# Nanobody swaps against a cold shock domain-containing protein

The target is a cold shock domain-containing protein from the Terrabacteria group.

Target sequence: MERGVVKWFDGRMGYGFVVDAQGRDVFLHRRVLRRAGRRRLDPGEIVEYEAEVTPRGIKITQLVVRAREPLE

Starting nanobody (both chains are numbered sequentially): EVQLVESGGGLVQAGGSLGLSCSASGLTSSINVLGWYRQAPGKQREFVARIFNVGVIKYADTVKGRFTISRDNAKNTVYLQMNSLKPEDTAVYYCSSRELGSPRYWGQGTLVTVSS

Predicted starting complex, target first:
């Protein structure tokens, strides 16, 4: 699994982005987030995920949300 | 082992500005965070701002719009530009680092005094 930092997630739009270690945006759809047992993510949360590269970018296929570490 | 060295503290008049910097060494993770906390006499240390190496930023509500955090990843240096300073900003300011799976590290602190 890869690690990333939540950039933002918009519950109204139903998607958001995680930033990987190279600074690239990685797409997160609400369906994947809900399968991980969450409805919301805040900027700065650290997640572990599996992703696939598509012609339109990198998208998350499976997500694990860790506790809020190391932020506060 | 992470080492953090702050600089830039001093005495400033209310309404003034002051810039802090912190040089970090020993960071090893591809995702890490540098930040600023402060502690006024008789109070608990409180969060001020933090920035990930990948650019995600957070500010405490009490400093939003007045303070700006930035980071130079090539130098592993974090900066805090403090504008519109108030007497209640008087505190020892501490640089802090975290990496997942590692303890939080602290610098020695730098004193900022804002006089009315």
């Amino acid at each position: 699994m890869e690690r990333g930092v939540v950039k933002w997630f918009d519950g109204r739009m139903g998607y958001g982005f995680v930033v990987d270690a190279q600074g690239r945006d990685v797409f997160l759809h609400r369906r994947v987030l809900r399968r991980a047992g969450r409805r919301r993510l805040d900027p700065g949360e650290i997640v572990e995920y599996e992703a696939e590269v598509t012609p339109r970018g990198i998208k998350i296929t499976q997500l694990v949300v860790r506790a809020r570490e190391p932020l506060e | 082992e992470v080492q953090l060295v702050e600089s830039g503290g001093g005495l400033v008049q209310a309404g003034g500005s002051l810039g802090l910097s912190c040089s970090a060494s020993g960071l090893t993770s591809s995702i890490n965070v540098l930040g600023w906390y402060r502690q006024a006499p008789g109070k608990q240390r409180e969060f001020v701002a933090r920035i990930f190496n990948v650019g995600v930023i957070k500010y405490a509500d009490t400093v939003k719009g007045r303070f700006t955090i930035s980071r130079d990843n090539a130098k592993n240096t974090v900066y805090l530009q403090m504008n519109s300073l108030k007497p209640e900003d008087t505190a020892v300011y501490y640089c802090s680092s975290r990496e997942l799976g590692s303890p939080r590290y602290w610098g020695q602190g730098t004193l900022v005094t804002v006089s009315s």

All structures and outcomes here are computed, and none has been confirmed by experiment.

## Trial 1: Serine at 52, aspartate at 98, arginine at 102

What happens to binding with serine in place of the binder's Phe52, aspartate in place of Arg98 and arginine in place of Ser102?

Prediction: It becomes stronger, and this design becomes the current lead. The pose shifts. In CDR2, Phe52 lay against target Val5, Gly44, Ile46 and Leu71, whereas serine keeps only Val5. In CDR3, position 98 remains marginal, while Arg102 gains a salt bridge to target Glu69. No swap can take sole credit.

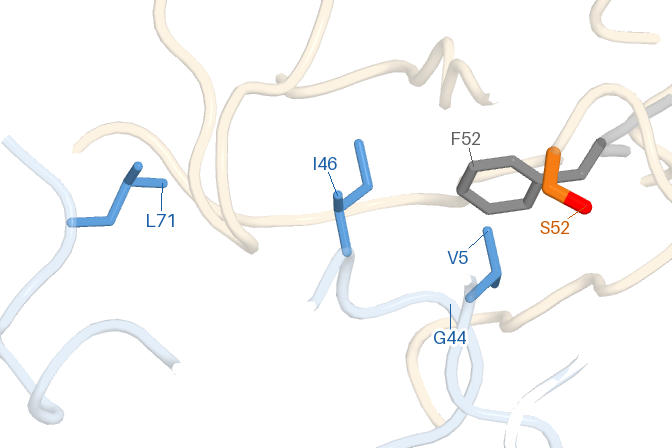
Serine in place of Phe52, with the old side chain gray, the new one orange, and target Val5, Gly44, Ile46 and Leu71 blue. Throughout, dashed lines are the polar contacts of just the one model drawn; the text follows the consensus of the predictions, so the two can differ.

## Trial 2: Histidine at 101

If we put histidine in place of Gly101 in CDR3, does binding go down?

Prediction: No, it holds steady, and the current lead stays. Histidine keeps glycine's backbone hydrogen bond to target Ile46 and adds bonds to Glu45 and the Arg66 backbone. Extra contacts need not bring a gain.

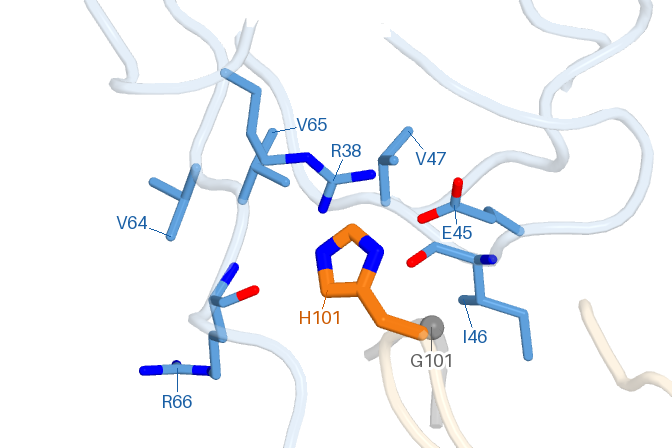
Histidine in place of Gly101, near target Glu45, Ile46 and Arg66.

## Trial 3: Leucine at 31 and 56

Does leucine in place of both Ile31 and Val56 reduce binding?

Prediction: Yes, sharply, leaving no reliable pose. Ile31 in CDR1 rested on target Arg3, Gly4, Val5 and Ala21, and Val56 in CDR2 on Val5, Lys7 and Pro43. Leucine is also hydrophobic but branches farther out, so shape may matter at either site.

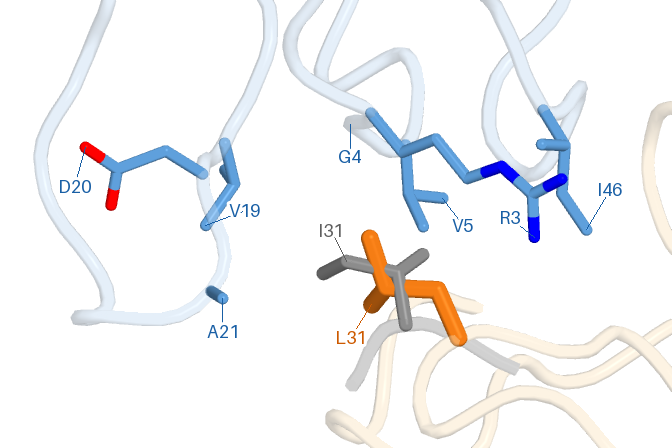
Leucine in place of Ile31, near target Arg3, Gly4, Val5 and Ala21.

## Trial 4: Threonine at 100, tyrosine at 102

How would you characterise threonine in place of Leu100 with tyrosine in place of Arg102?

Prediction: Neutral, with binding essentially unaltered, so neither is kept. Threonine loses leucine's packing on target Val47 and Glu48, and tyrosine rests on Glu69 without arginine's salt bridge. New packing by binder Ile31 and Asp98 on target Ile46 may compensate.

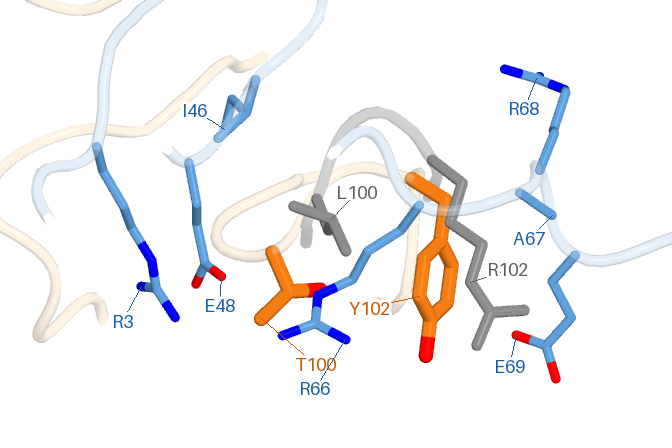
Threonine in place of Leu100 and tyrosine in place of Arg102, near target Ile46, Glu48 and Glu69.

## Trial 5: Methionine at 34, histidine at 101

With methionine in place of Leu34 and histidine in place of Gly101, is the binder less sticky?

Prediction: No, it is stickier, and both swaps enter the current lead. His101 now hydrogen-bonds to target Glu48. Binder Asp98 and Lys58 gain salt bridges to target Arg66 and Glu72, respectively, while Arg102 loses its own. Histidine alone was neutral, so Met34 in CDR1 seems to contribute indirectly, since neither it nor leucine steadily touches the target.

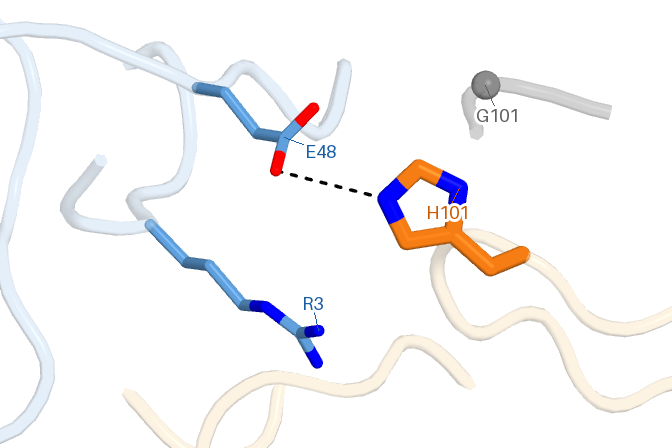
Histidine in place of Gly101, near target Arg3 and Glu48, with the old binder overlaid on the new pose.

## Trial 6: Threonine at 57

True or false: threonine in place of Ile57 makes the binder weaker.

Prediction: True, so Ile57 stays. Both residues only graze target Pro43, which explains little. Neighbouring Lys58 loses its bridge to target Glu72, so isoleucine may help position CDR2.

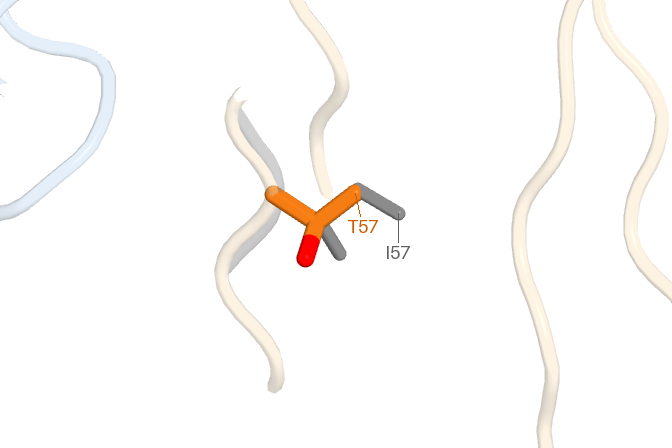
Threonine in place of Ile57, with no target residue close enough to draw.

## Trial 7: Phenylalanine at 30, glutamate at 98

What follows from phenylalanine in place of Ser30 and glutamate in place of Asp98?

Prediction: Binding becomes much weaker. Phe30 in CDR1 settles against target Ala21, which serine only brushed, while binder Val54 loses that contact. The longer Glu98 pairs with target Arg68, abandoning Arg66 and Ile46. Either swap could be responsible.

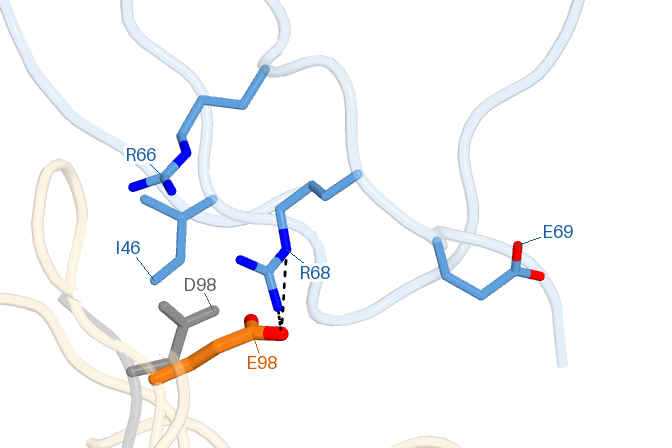
Glutamate in place of Asp98, near target Ile46, Arg66 and Arg68.

## Trial 8: Glutamine at 98

If we introduce glutamine in place of Asp98, does binding fall?

Prediction: Yes, it drops. Glutamine still lies against target Ile46 but, being uncharged, cannot form the salt bridge to Arg66. That pairing seems worth more than relief from the like charge of target Glu69.

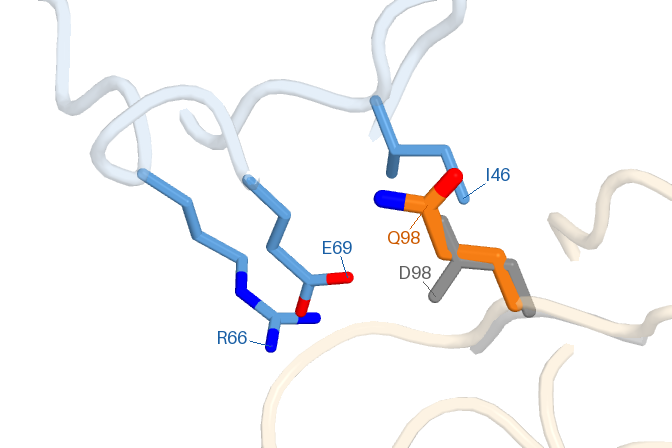
Glutamine in place of Asp98, near target Ile46, Arg66 and Glu69.

## Trial 9: Glutamate at 50

Does glutamate in place of Arg50 in CDR2 reduce binding?

Prediction: Yes, greatly. Arginine hydrogen-bonded to the backbone of target Pro43 and lay against Gly44, which glutamate hardly reaches. A negative charge probably sits badly near target Asp42, Glu45 and Glu72.

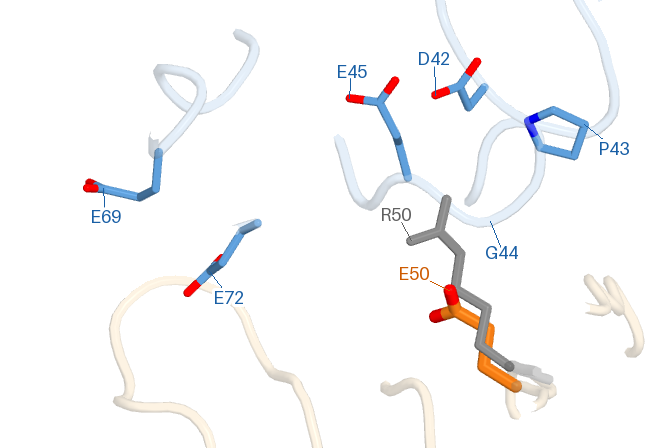
Glutamate in place of Arg50, near target Asp42, Pro43, Gly44, Glu45 and Glu72.

## Trial 10: Aspartate at 29

How would you describe the effect of aspartate in place of Ser29 in CDR1?

Prediction: Favourable. Binding improves, and Asp29 joins the current lead. Serine's hydrogen bond to target Arg3 becomes a salt bridge with added packing, which apparently outweighs losses elsewhere, including binder Lys58's bridge to target Glu72.

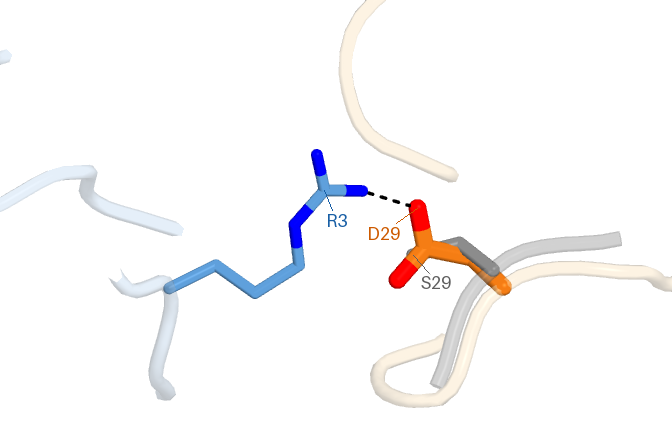
Aspartate in place of Ser29, beside target Arg3.

## Trial 11: Serine at 29 and 102

With serine in place of both Asp29 and Arg102, does the binder become less sticky?

Prediction: Yes, far less sticky. The bridge to target Arg3 reverts to a hydrogen bond, undoing the previous gain. The size of the drop suggests Arg102 matters too, though contacts do not show why: it had no steady partner, whereas Ser102 makes a backbone hydrogen bond to target Arg66.

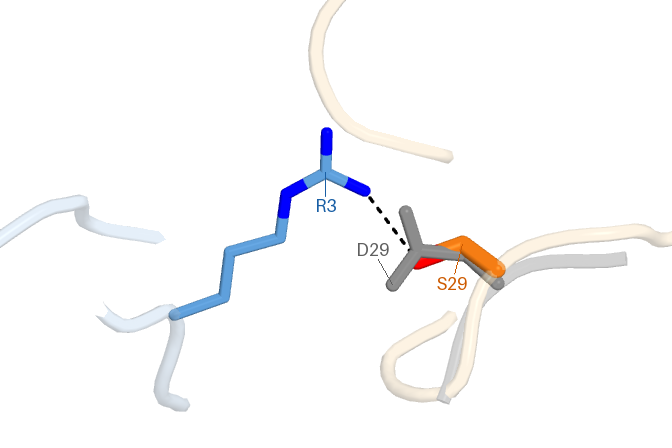
Serine in place of Asp29, beside target Arg3.

## Trial 12: Phenylalanine at 52 and 58

True or false: phenylalanine in place of both Ser52 and Lys58 weakens binding.

Prediction: True, and so severely that no dependable pose emerges. Ser52 sat against target Val5, and Lys58 formed a salt bridge with Asp42. Lost charge or added bulk could be to blame, although the starting pose accommodated Phe52.

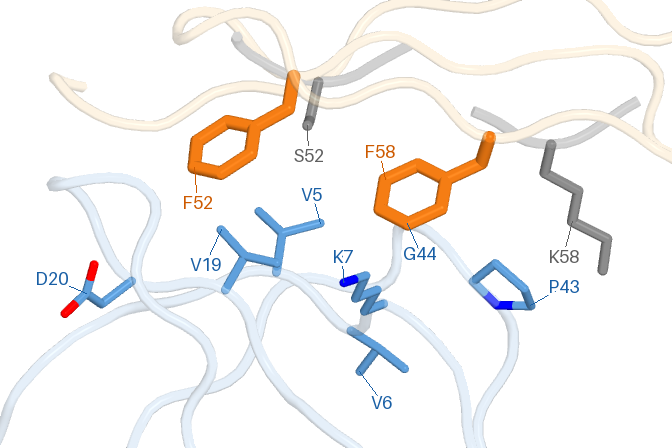
Phenylalanine in place of Ser52 and Lys58, near target Val5, Lys7 and Pro43.

## Trial 13: Tyrosine at 30

What consequence does tyrosine in place of Ser30 have for binding?

Prediction: It becomes weaker. The ring presses on target Arg3 and Ala21, which serine only skimmed, but binder Asp98 loses its bridge to target Arg66. As perhaps with phenylalanine, bulk here may disturb contacts elsewhere.

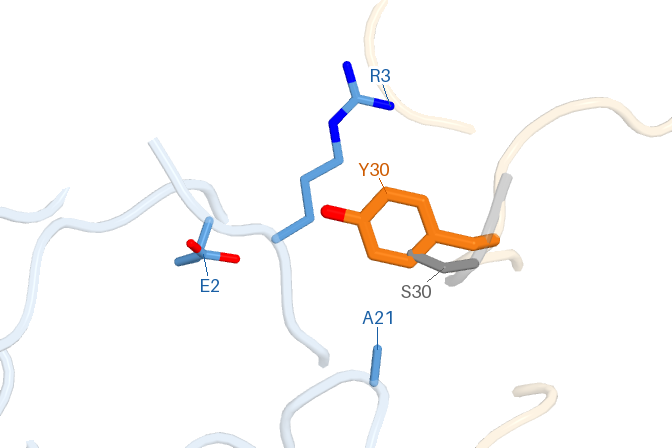
Tyrosine in place of Ser30, near target Glu2, Arg3 and Ala21.

## Trial 14: Lysine at 50

If we put lysine in place of Arg50, does binding go down?

Prediction: No, it goes up, and Lys50 enters the current lead. Lysine gives up the hydrogen bond to target Pro43, stays against Gly44 and gains a salt bridge to Glu72. The charge is unchanged, so the benefit probably lies in its placement.

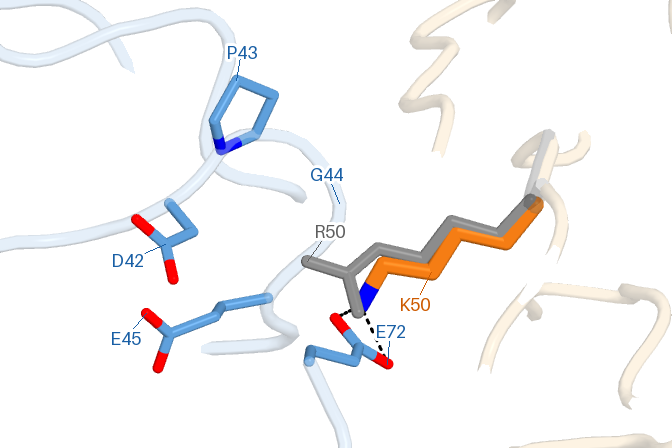
Lysine in place of Arg50, near target Pro43, Gly44 and Glu72.

## Trial 15: Asparagine at 50

Does asparagine in place of Lys50 reduce binding?

Prediction: Yes, by a wide margin. Short, neutral asparagine loses the bridge to target Glu72 and scarcely meets Pro43 and Gly44. All four residues tried here point to a preference for a long, positive side chain.

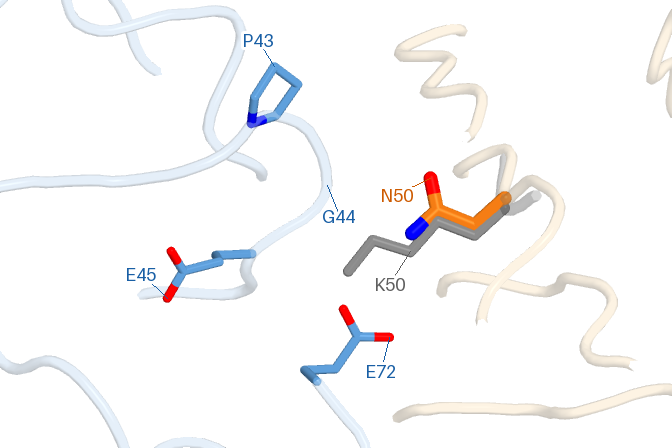
Asparagine in place of Lys50, near target Pro43, Gly44 and Glu72.

## Trial 16: Tyrosine at 101

How would you characterise tyrosine in place of His101?

Prediction: Unfavourable, as binding suffers. Tyrosine keeps a hydrogen bond to target Glu48 and adds one to Arg66, but binder Asp98 loses its salt bridge there. The larger ring may compete for that arginine.

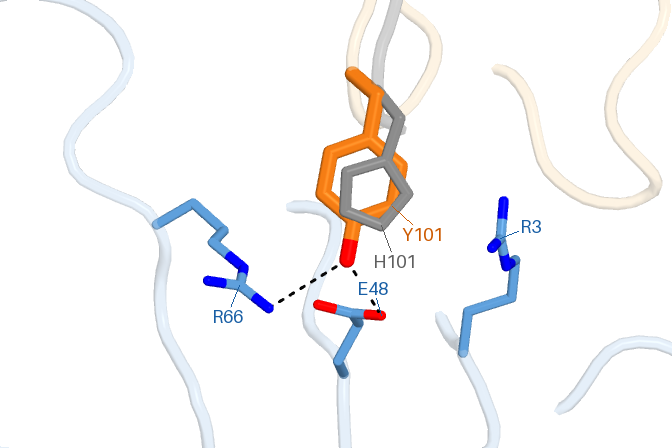
Tyrosine in place of His101, near target Arg3, Glu48 and Arg66.

## Trial 17: Proline at 33, leucine at 56, glutamate at 104

With proline in place of Val33, leucine in place of Val56 and glutamate in place of Arg104, is the binder less sticky?

Prediction: Yes, much less, with no trustworthy pose. Val33 in CDR1 covered target Ile46, Val56 lay against Val5, Lys7, Val19 and Pro43, and Arg104 in CDR3 paired with Glu69. Backbone strain, poor fit and charge repulsion are all plausible. Leu56 has now featured in two large losses, but never alone.

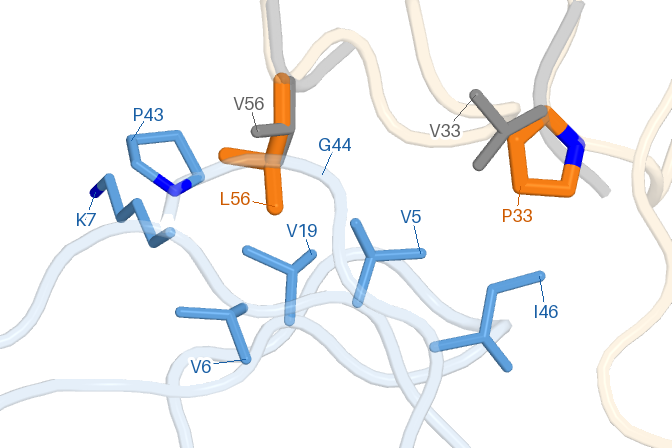
Proline in place of Val33 and leucine in place of Val56, near target Val5, Val19 and Ile46, with the variant overlaid on the earlier pose.

## Trial 18: Tyrosine at 29, glycine at 52, threonine at 104

True or false: tyrosine in place of Asp29, glycine in place of Ser52 and threonine in place of Arg104 together weaken binding.

Prediction: True, drastically, and the pose becomes uncertain. The swaps remove the charges that paired with target Arg3 and Glu69, along with the side chain touching Val5. Their separate costs are unknown.

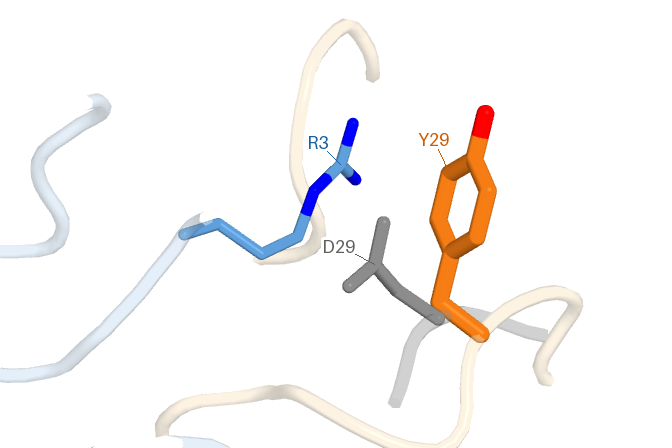
Tyrosine in place of Asp29, beside target Arg3, with the variant overlaid on the earlier pose.

## Trial 19: Valine at 52

What does valine in place of Ser52 do to binding?

Prediction: It becomes far weaker, with no convincing pose. Serine's partner, target Val5, is hydrophobic, yet valine does not suit the site. Its branching may crowd the present pose, which differs from the one that held Phe52.

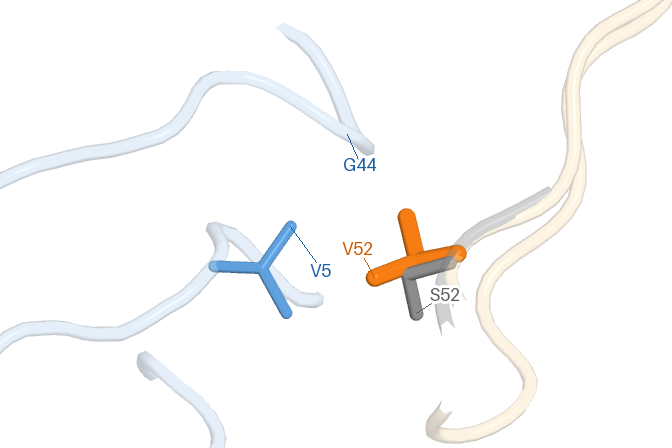
Valine in place of Ser52, near target Val5 and Gly44.

## What this target wants from a binder

The best design comes from trial 14 and is predicted to bind far better than the start, with a confidently modelled interface. It carries Asp29, Met34, Lys50, Ser52, Asp98, His101 and Arg102.

Final sequence: EVQLVESGGGLVQAGGSLGLSCSASGLTDSINVMGWYRQAPGKQREFVAKISNVGVIKYADTVKGRFTISRDNAKNTVYLQMNSLKPEDTAVYYCSSDELHRPRYWGQGTLVTVSS

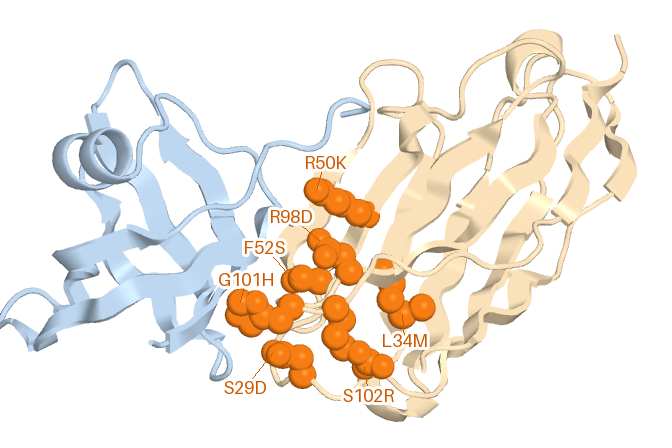
The final complex, with the target pale blue, the binder pale orange and side chains that differ from the start as orange spheres.

The predictions favor a compact, largely hydrophobic core. Binder Ile31, Val33, Ser52, Val54 and Val56 cover the target strands bearing Val5, Val19 and Ile46, with Leu100 also against Ile46.

Around that core, they favor well-placed opposite charges. Short acids at binder positions 29 and 98 meet target Arg3 and Arg66. Binder Lys50 reaches target Glu72, Lys58 pairs with Asp42 and Glu72, and Arg104 with Glu69. Binder His101 adds a hydrogen bond to target Glu48, and framework Tyr37 one to Glu72. Met34, Ile57 and possibly Arg102 appear to help indirectly.

They disfavor an acidic or short neutral residue at binder position 50, valine at 52, threonine at 57, glutamine at 98 and tyrosine at 30 or 101. Leucine at 56 is suspect, though only in combinations. Extra contacts are not worth pursuing when they cost an existing salt bridge without a better pairing in return.